# Side-chain swaps in a minibinder against an AfsR/SARP family regulator

The target is an AfsR/SARP family transcriptional regulator from an unclassified Streptomyces, possibly a single domain of it.

Target sequence: MNEAHLAACEVRVDALLSAGRFQEAVGDAVALVEEHPYHENVHAQLMRALYASGRRAAALEVYQSLRRRMSDDLGITPSPTTRSLHHAMLQDRPAQRYLSAAGAVRCPCPAPPSAAP

Starting binder sequence: SEISELIELIEKRIEKVKKKDGKSAEAQEAIRNFRHIIRYLRWFRSYLRRKGGQPLNPQEQIIMDAVREMLKYAKKGEFLPMVNLFNDLMAALN

The two are predicted to dock like this:
């Protein structure tokens, strides 16, 4: 149930972003990141909503907080898609802020070696 | 032992992650990675127990040095450098 609910909420945030309803997208995405502190996509959605609302510094802070949390708690780094989004926001390239980065299937962390001596 | 202490810290991190957001794909992947590290550490601990009190050979010493460094990172709550060090160890043993 929670996974289906989360997926529906993600779709709703995407729809709000596509419709240009950025303040509503921020509100919905804030609630999602509070409930799902490790979830990259909902954090990326919040980043996009904040940035589109003219809150660039807040969007960058969302990324840094997520990156620290993933690093410290999970031992992983953000995916290339999320890093590219962050990079685009640093360079202030508006055309990329409203689009989901097209994603190949990627592991969000380096795979651990499978060897044992 | 230092190996046992590292295992305990990683197990505690797994429980913290599960409690915070264990259902996310990111957390599930991290937990799988941590369990893989624990399996290796348990194997090595058993191996050393079977070996008895004999001095460590050079390869065993490399593994123990890595374990000690991993333990330092885990004690600080810095699990990315800990995981990276394990991955580097595994690559070096290949």
């Amino acid at each position: 149930m929670n996974e289906a609910h989360l997926a529906a909420c993600e779709v709703r945030v995407d729809a709000l972003l596509s419709a240009g309803r950025f303040q509503e997208a921020v509100g919905d995405a804030v609630a999602l990141v509070e409930e799902h502190p490790y979830h990259e996509n909902v954090h990326a959605q919040l980043m996009r909503a904040l940035y589109a609302s003219g809150r660039r510094a807040a969007a960058l802070e969302v990324y840094q907080s997520l990156r620290r949390r993933m690093s410290d708690d999970l031992g992983i780094t953000p995916s290339p898609t999320t890093r590219s989004l962050h990079h685009a926001m640093l360079q202030d390239r508006p055309a990329q802020r409203y689009l989901s980065a097209a994603g190949a299937v990627r592991c969000p962390c380096p795979a651990p070696p499978s060897a044992a001596p | 032992s230092e190996i046992s202490e590292l295992i305990e810290l990683i197990e505690k991190r797994i429980e913290k992650v599960k409690k915070k957001d264990g259902k996310s794909a990111e957390a599930q992947e991290a937990i799988r990675n941590f369990r893989h590290i624990i399996r290796y550490l348990r194997w090595f601990r058993s191996y050393l127990r079977r070996k008895g009190g004999q001095p460590l050979n050079p390869q065993e010493q490399i593994i123990m040095d890595a374990v000690r460094e991993m333990l330092k990172y885990a004690k600080k709550g810095e699990f990315l450098p800990m995981v990276n060090l394990f991955n580097d160890l595994m690559a070096a043993l290949n």

Nothing here is measured in a laboratory; all structures and effects on binding are computed predictions.

## 1. F79M

Problem: Would you expect F79M, in the binder's fourth helix, to destabilise the binder–target complex?

Solution: No, the complex is predicted to be greatly stabilised. Binder Phe79 only grazes target Ser71, Asp72 and Gly75. Met79 rests against target Asp72 and Asp73 and forms a backbone-to-backbone hydrogen bond with Asp72, while binder Glu29 gains contact with target Ile76. The flexible methionine probably lets the two backbones approach more closely than the rigid ring does. This variant becomes the working design.

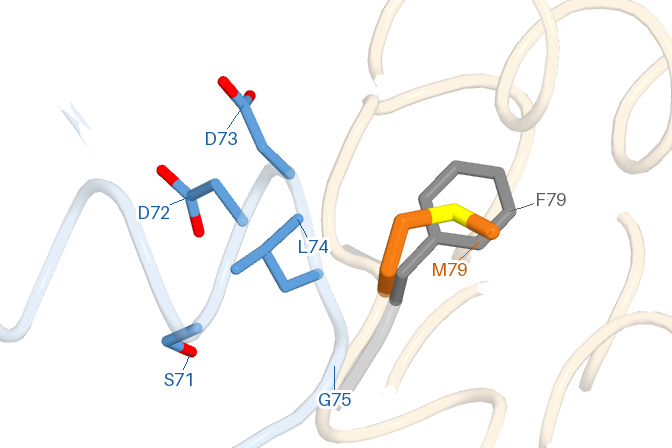
F79M beside target Ser71 to Gly75, with the old side chain in gray, the new one in orange and target residues in blue. These views use one predicted model apiece and draw its polar contacts as dashes; a bond that most other predictions lack is treated as absent in the text.

## 2. D21G

Problem: Give me a call on D21G, in the loop after the binder's first helix: keep, cut, or indifferent?

Solution: Indifferent; predicted binding is flat. Binder Asp21 lies against target His36, Pro37 and Tyr38, whereas glycine just brushes Tyr38. Elsewhere, binder Arg13 gains a hydrogen bond to the backbone of target Asp72, which may offset the lost packing. The working design keeps Asp21.

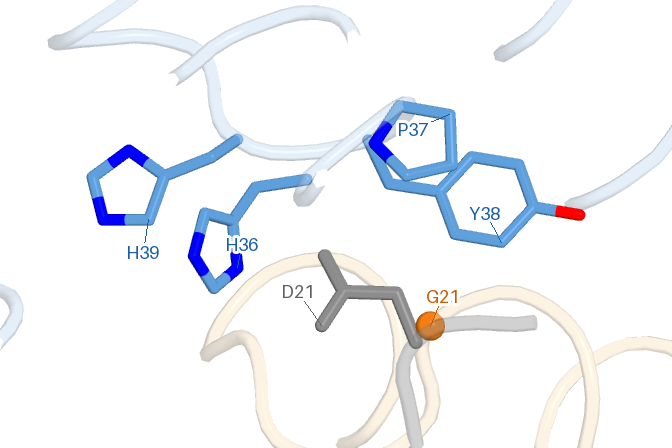
D21G with target His36, Pro37, Tyr38 and His39.

## 3. A30L

Problem: What is the binding consequence of A30L, in the binder's second helix?

Solution: Decline, and the predicted drop is large. Binder Ala30 sets its methyl group against target Leu74. With leucine there, the binder cannot be placed reliably on the target, so its new contacts are unknown. A plausible reading is that the space beside target Leu74 is too tight for the larger side chain. Ala30 stays.

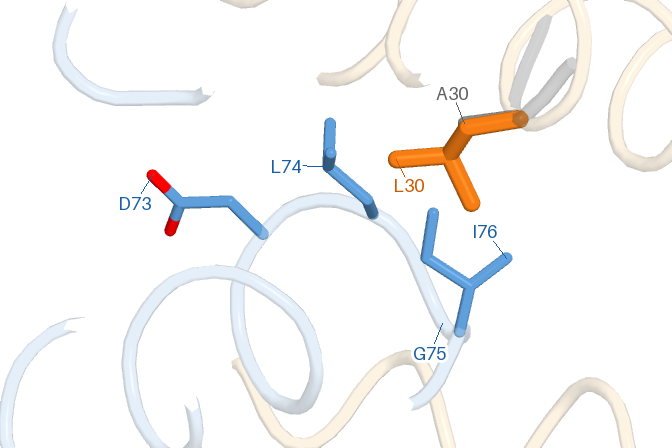
A30L overlaid on the working design's pose, with target Asp73, Leu74, Gly75 and Ile76.

## 4. F34I

Problem: If F34I were adopted in the binder's second helix, would it be worth keeping?

Solution: No, predicted binding declines steeply with it. Binder Phe34 presses on target Leu74, which isoleucine hardly reaches. Binder Val17 picks up target Asp73, but binder Glu29 loses target Ile76. Both side chains are hydrophobic, so the reach and breadth of the ring are probably what count. Phe34 is retained.

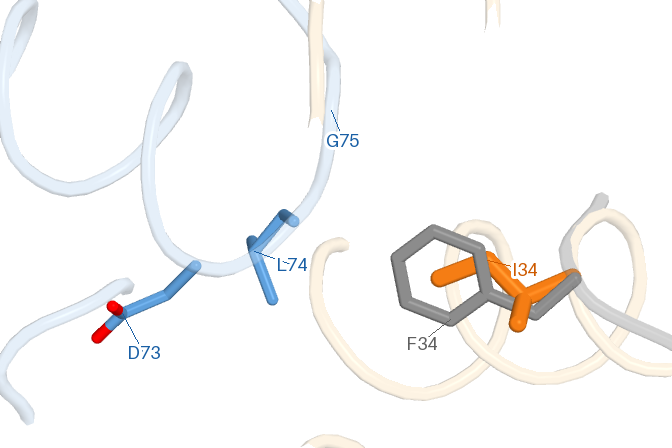
F34I with target Asp73, Leu74 and Gly75.

## 5. L80E

Problem: Could you tell me whether L80E, in the binder's fourth helix, tends to improve or spoil binding?

Solution: It is predicted to spoil it badly. Binder Leu80 nestles among target Ser71, Gly75, Ile76 and Thr77, and its backbone hydrogen-bonds to that of Ser71. The glutamate variant yields no trustworthy bound arrangement to compare. Pulling a charge out of water into a site that suits leucine is likely costly. The swap is dropped.

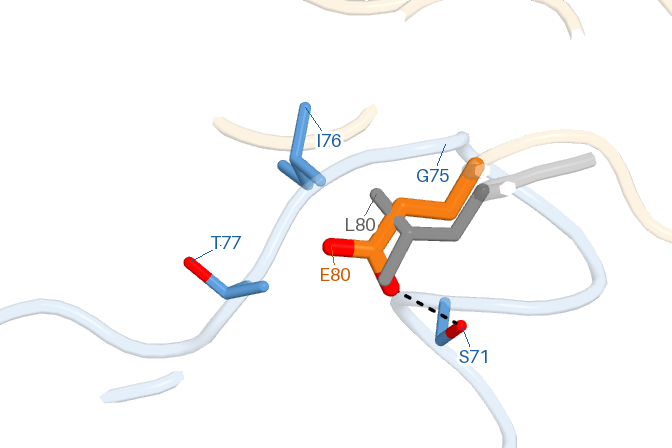
L80E with target Ser71, Gly75, Ile76 and Thr77.

## 6. A27W

Problem: Does A27W, in the binder's second helix, improve binding to the target?

Solution: No, it makes modelled binding far worse. Binder Ala27 sits just within reach of target Tyr38 and Leu74, yet the much larger tryptophan makes no consistent contact with the target. There may be no room for its rings between the two proteins, since light contact need not mean a cavity to fill. Ala27 remains.

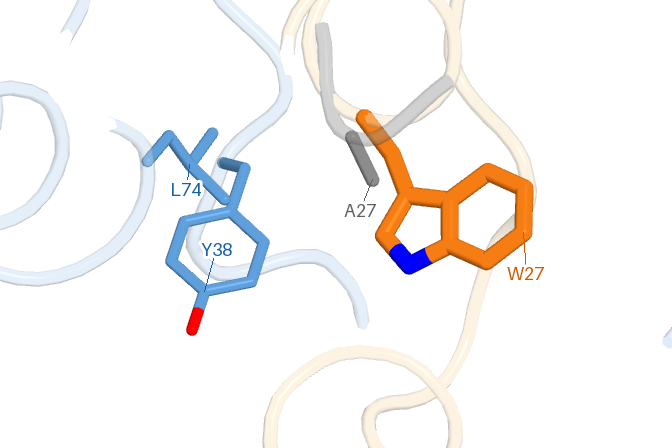
A27W with target Tyr38 and Leu74.

## 7. L80H

Problem: Would you expect L80H to destabilise the complex?

Solution: Yes, the complex is predicted to be destabilised. Binder His80 keeps the backbone hydrogen bond with target Ser71 and still meets Ser71, Gly75 and Thr77, but it loses target Ile76. A new hydrogen bond from binder Arg13 to the backbone of target Asp72 does not make up the difference. The polar ring seems a poorer partner for that isoleucine, and the working design keeps Leu80.

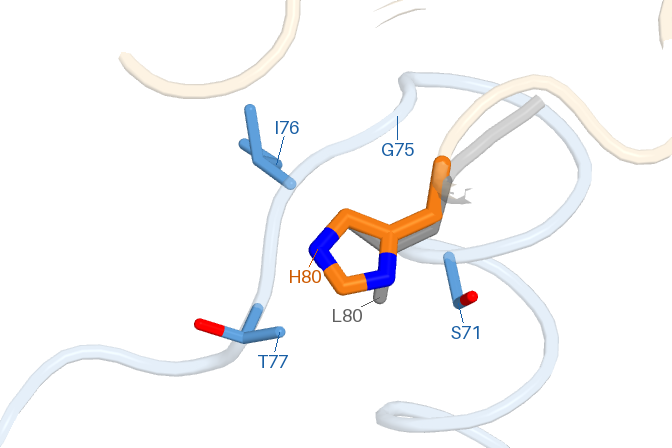
L80H with target Ser71, Gly75, Ile76 and Thr77.

## 8. E26Y

Problem: Give me a call on E26Y, early in the binder's second helix: keep, cut, or indifferent?

Solution: Cut; predicted binding worsens. Binder Glu26 touches target Tyr38, His39, Glu40 and Ile76, and hydrogen-bonds to the Glu40 backbone despite their like charges. Tyrosine removes that repulsion but gives up the bond and the Ile76 contact. Binder Asp21 and Glu29 also part from target His36 and Ile76 respectively, though binder Val17 gains target Asp73. The losses apparently outweigh the charge relief.

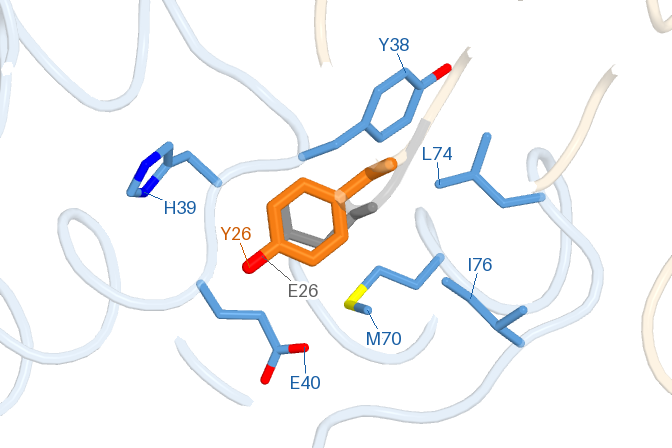
E26Y with target Tyr38, His39, Glu40, Met70, Leu74 and Ile76.

## 9. M79L

Problem: Describe the binding consequence of the M79L variant.

Solution: Decline, according to the prediction. Binder Leu79 still leans on target Asp72, but it lacks methionine's backbone hydrogen bond with that residue and its contact with target Asp73. Phenylalanine lacks the same two interactions, which suggests that a slim, unbranched chain fits here best. Met79 is kept.

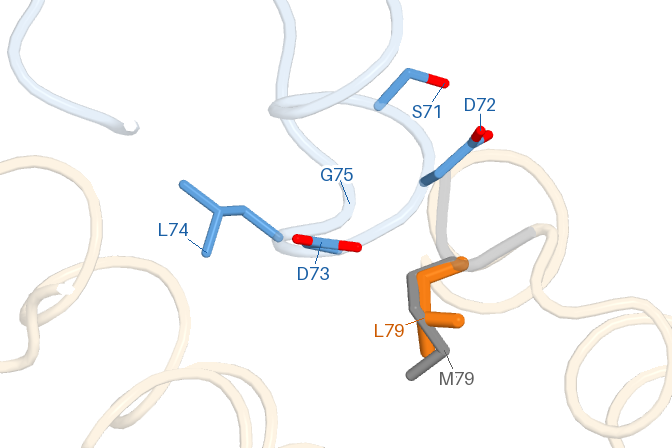
M79L with target Ser71 to Gly75.

## 10. E78R

Problem: If E78R were adopted in the loop before the binder's fourth helix, would it be worth keeping?

Solution: Yes, predicted binding improves with it. Glutamate and arginine alike only skim target Asp72, so direct contacts do not explain the gain. Charges act at a distance, however, and removing a negative one near target Asp72 and Asp73 may ease repulsion. Arg78 joins Met79 in the working design.

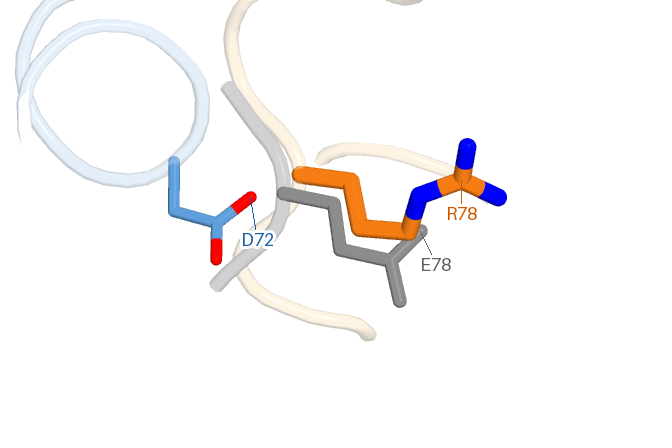
E78R with target Asp72.

## 11. E26I

Problem: Could you let me know whether E26I tends to improve or spoil binding?

Solution: It tends to spoil it in the prediction. Binder Ile26 keeps target Tyr38 and finds hydrophobic partners in Leu74 and Ile76, but leaves His39 and Glu40, and its side chain cannot hydrogen-bond to the Glu40 backbone. Binder Glu29 also loses target Ile76. As with tyrosine, packing seems unable to replace that bond. Glu26 stays.

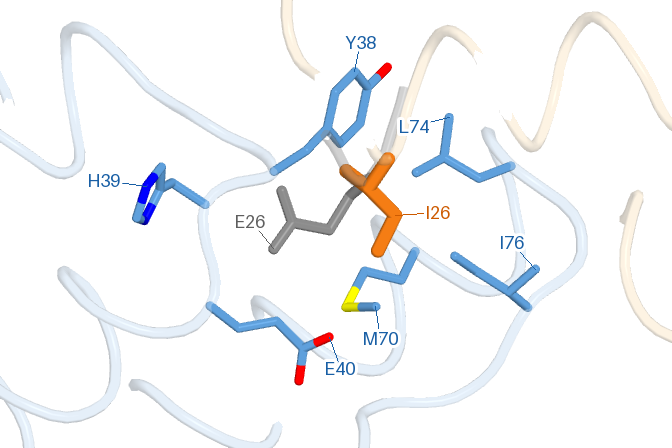
E26I with target Tyr38, His39, Glu40, Met70, Leu74 and Ile76.

## 12. A25P

Problem: Does A25P, at the start of the binder's second helix, improve binding to the target?

Solution: Yes, computed binding improves. Binder Ala25 has no lasting target contact, and proline only brushes target His39. The larger changes are nearby: binder Val17 and Ser24 gain contact with target Tyr38 as binder Glu26 loses it, and binder Asp21 gains a hydrogen bond to target His36. Proline often suits the first turn of a helix, and its rigidity may settle the preceding loop against the target. Pro25 enters the working design.

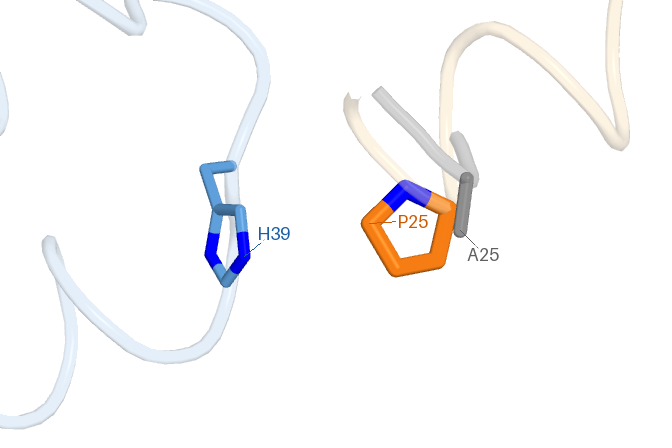
A25P with target His39.

## 13. D21H

Problem: Would you expect D21H to destabilise the complex?

Solution: Yes, the predicted destabilisation is severe. Binder Asp21 now lies against target His36, Pro37 and Tyr38, with hydrogen bonds to His36 and the Tyr38 backbone. Histidine retains only the Pro37 contact. Binder Lys20 also draws away from target Pro37 and the like-charged Arg69, and binder Ser24 loses target Tyr38. The bulky ring probably disturbs the fit of the whole loop, and the swap is dropped.

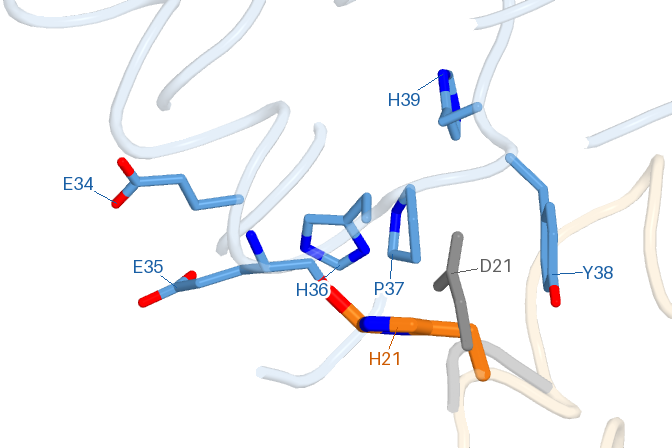
D21H with target Glu34 to His39.

## 14. L80P

Problem: What is your call on L80P: keep, cut, or indifferent?

Solution: Cut; predicted binding worsens sharply. Binder Pro80 touches target Ser71 and Gly75 but loses Ile76, Thr77 and the backbone hydrogen bond with Ser71, presumably because proline has no amide hydrogen to donate. Binder Met79 also loses its bond with target Asp72 and its contact with Asp73. Binder Arg13 gains bonds to the backbones of those two aspartates, and binder Glu26 reaches target Met70, but these do not compensate.

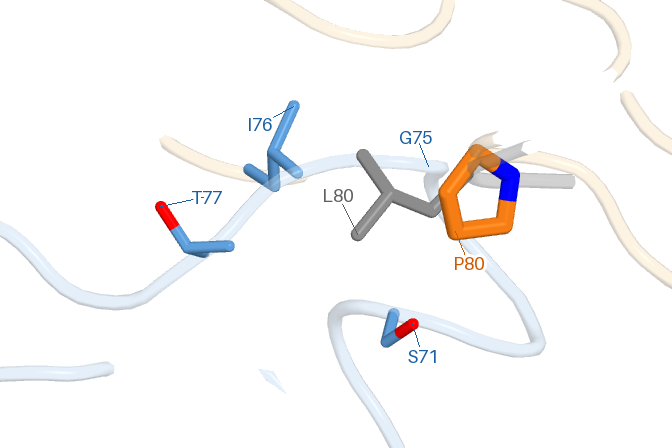
L80P with target Ser71, Gly75, Ile76 and Thr77.

## 15. D21E

Problem: Sum up the binding consequence of the D21E variant.

Solution: Decline, as modelled. Binder Glu21 preserves aspartate's contacts with target His36, Pro37 and Tyr38, including both hydrogen bonds. Only the contact between binder Ser24 and target Tyr38 disappears, so the contacts explain little. The extra methylene may force the loop to shift to keep the same bonds. Asp21 remains.

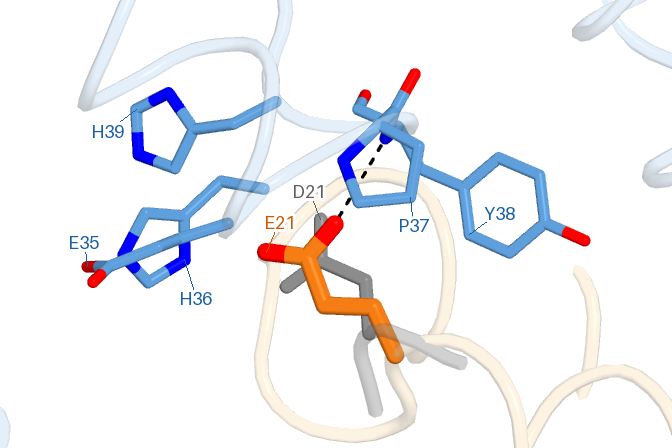
D21E with target Glu35 to His39.

## 16. R78F

Problem: If R78F were adopted, would it be worth keeping for binding purposes?

Solution: Not especially; predicted binding barely changes. Like arginine, binder Phe78 makes only glancing contact with target Asp72. Since a neutral ring does about as well, the gain from E78R probably owes more to removing glutamate than to adding a positive charge. The working design keeps Arg78.

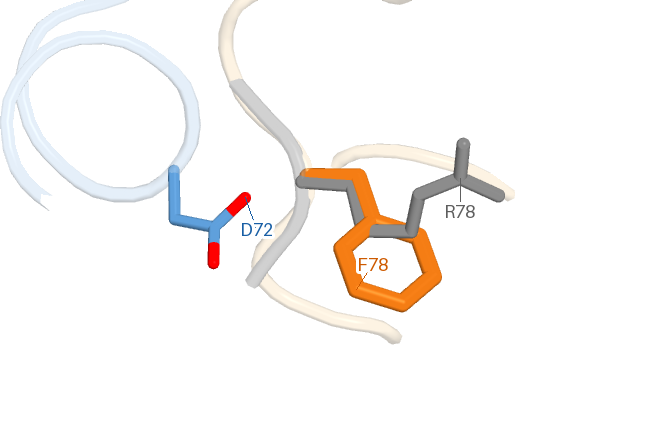
R78F with target Asp72.

## 17. L80I

Problem: Please tell me whether L80I tends to improve or spoil binding to the target.

Solution: It is expected to spoil it. Binder Ile80 holds the backbone hydrogen bond with target Ser71 and still meets Ser71, Gly75 and Ile76, but misses Thr77. A salt bridge gained between binder Lys16 and target Asp73 does not rescue it. Isoleucine branches closer to the backbone than leucine, so shape appears to matter as well as hydrophobicity. Leu80 stays.

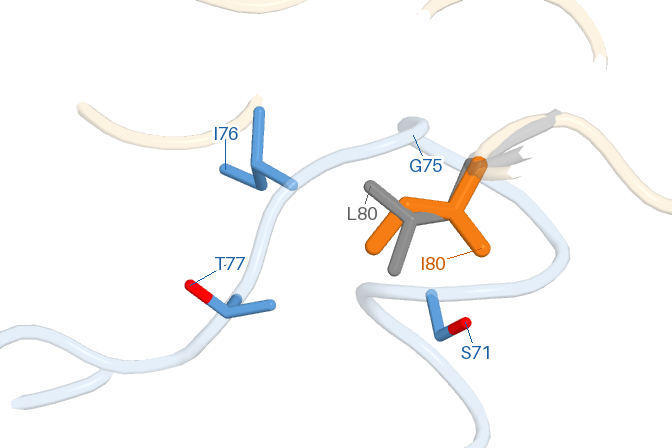
L80I with target Ser71, Gly75, Ile76 and Thr77.

## 18. E26Q

Problem: Does E26Q improve binding to the target?

Solution: No, it is predicted to be roughly neutral. Binder Gln26 keeps the hydrogen bond to the backbone of target Glu40 and the contacts with Glu40 and Ile76, while trading His39 for Tyr38. Removing the like charge brings no clear benefit. Set beside tyrosine and isoleucine, this suggests that the hydrogen bond matters more than the charge. Glu26 is retained.

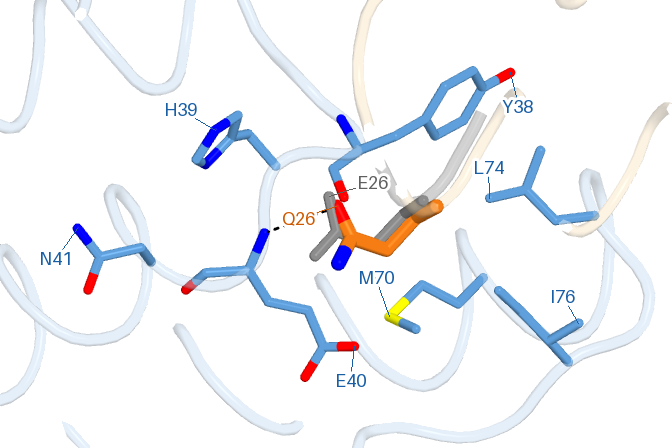
E26Q with target Tyr38 to Asn41, Met70, Leu74 and Ile76.

## The final design and what the target wants

The best design overall carries F79M, E78R and A25P, and is predicted to bind far better than the start, with a confidently modelled interface.

Final binder sequence: SEISELIELIEKRIEKVKKKDGKSPEAQEAIRNFRHIIRYLRWFRSYLRRKGGQPLNPQEQIIMDAVREMLKYAKKGRMLPMVNLFNDLMAALN

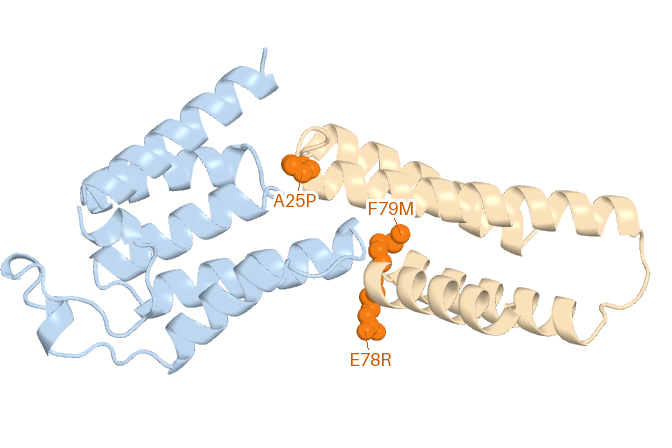
The whole final complex, with the target in pale blue, the binder in pale orange and the side chains changed by A25P, E78R and F79M as orange spheres.

Along target Ser71 to Thr77, the predictions favor binder Met79 and Leu80, which combine backbone hydrogen bonds with close packing. Position 79 seems to need a flexible, unbranched chain. At position 80 leucine beats every alternative tried, especially glutamate and proline. Target Leu74 is best met by a small binder Ala30 and an aromatic Phe34. Binder Arg13 and Lys20 form salt bridges with target Asp73, though no swap tests them, and binder position 78 does better without a negative charge.

Along target His36 to Glu40, the predictions favor a compact residue at binder position 21: aspartate supplies hydrogen bonds, although glycine does about as well when tried before Pro25 is present. They also favor proline at binder position 25, and glutamate or glutamine at 26 to bond with the target backbone.

The changes they disfavor are added bulk at binder positions 21, 27 and 30, a shorter side chain at 34, and swaps that sacrifice the hydrogen bonds to the backbone of target Glu40, Ser71 or Asp72.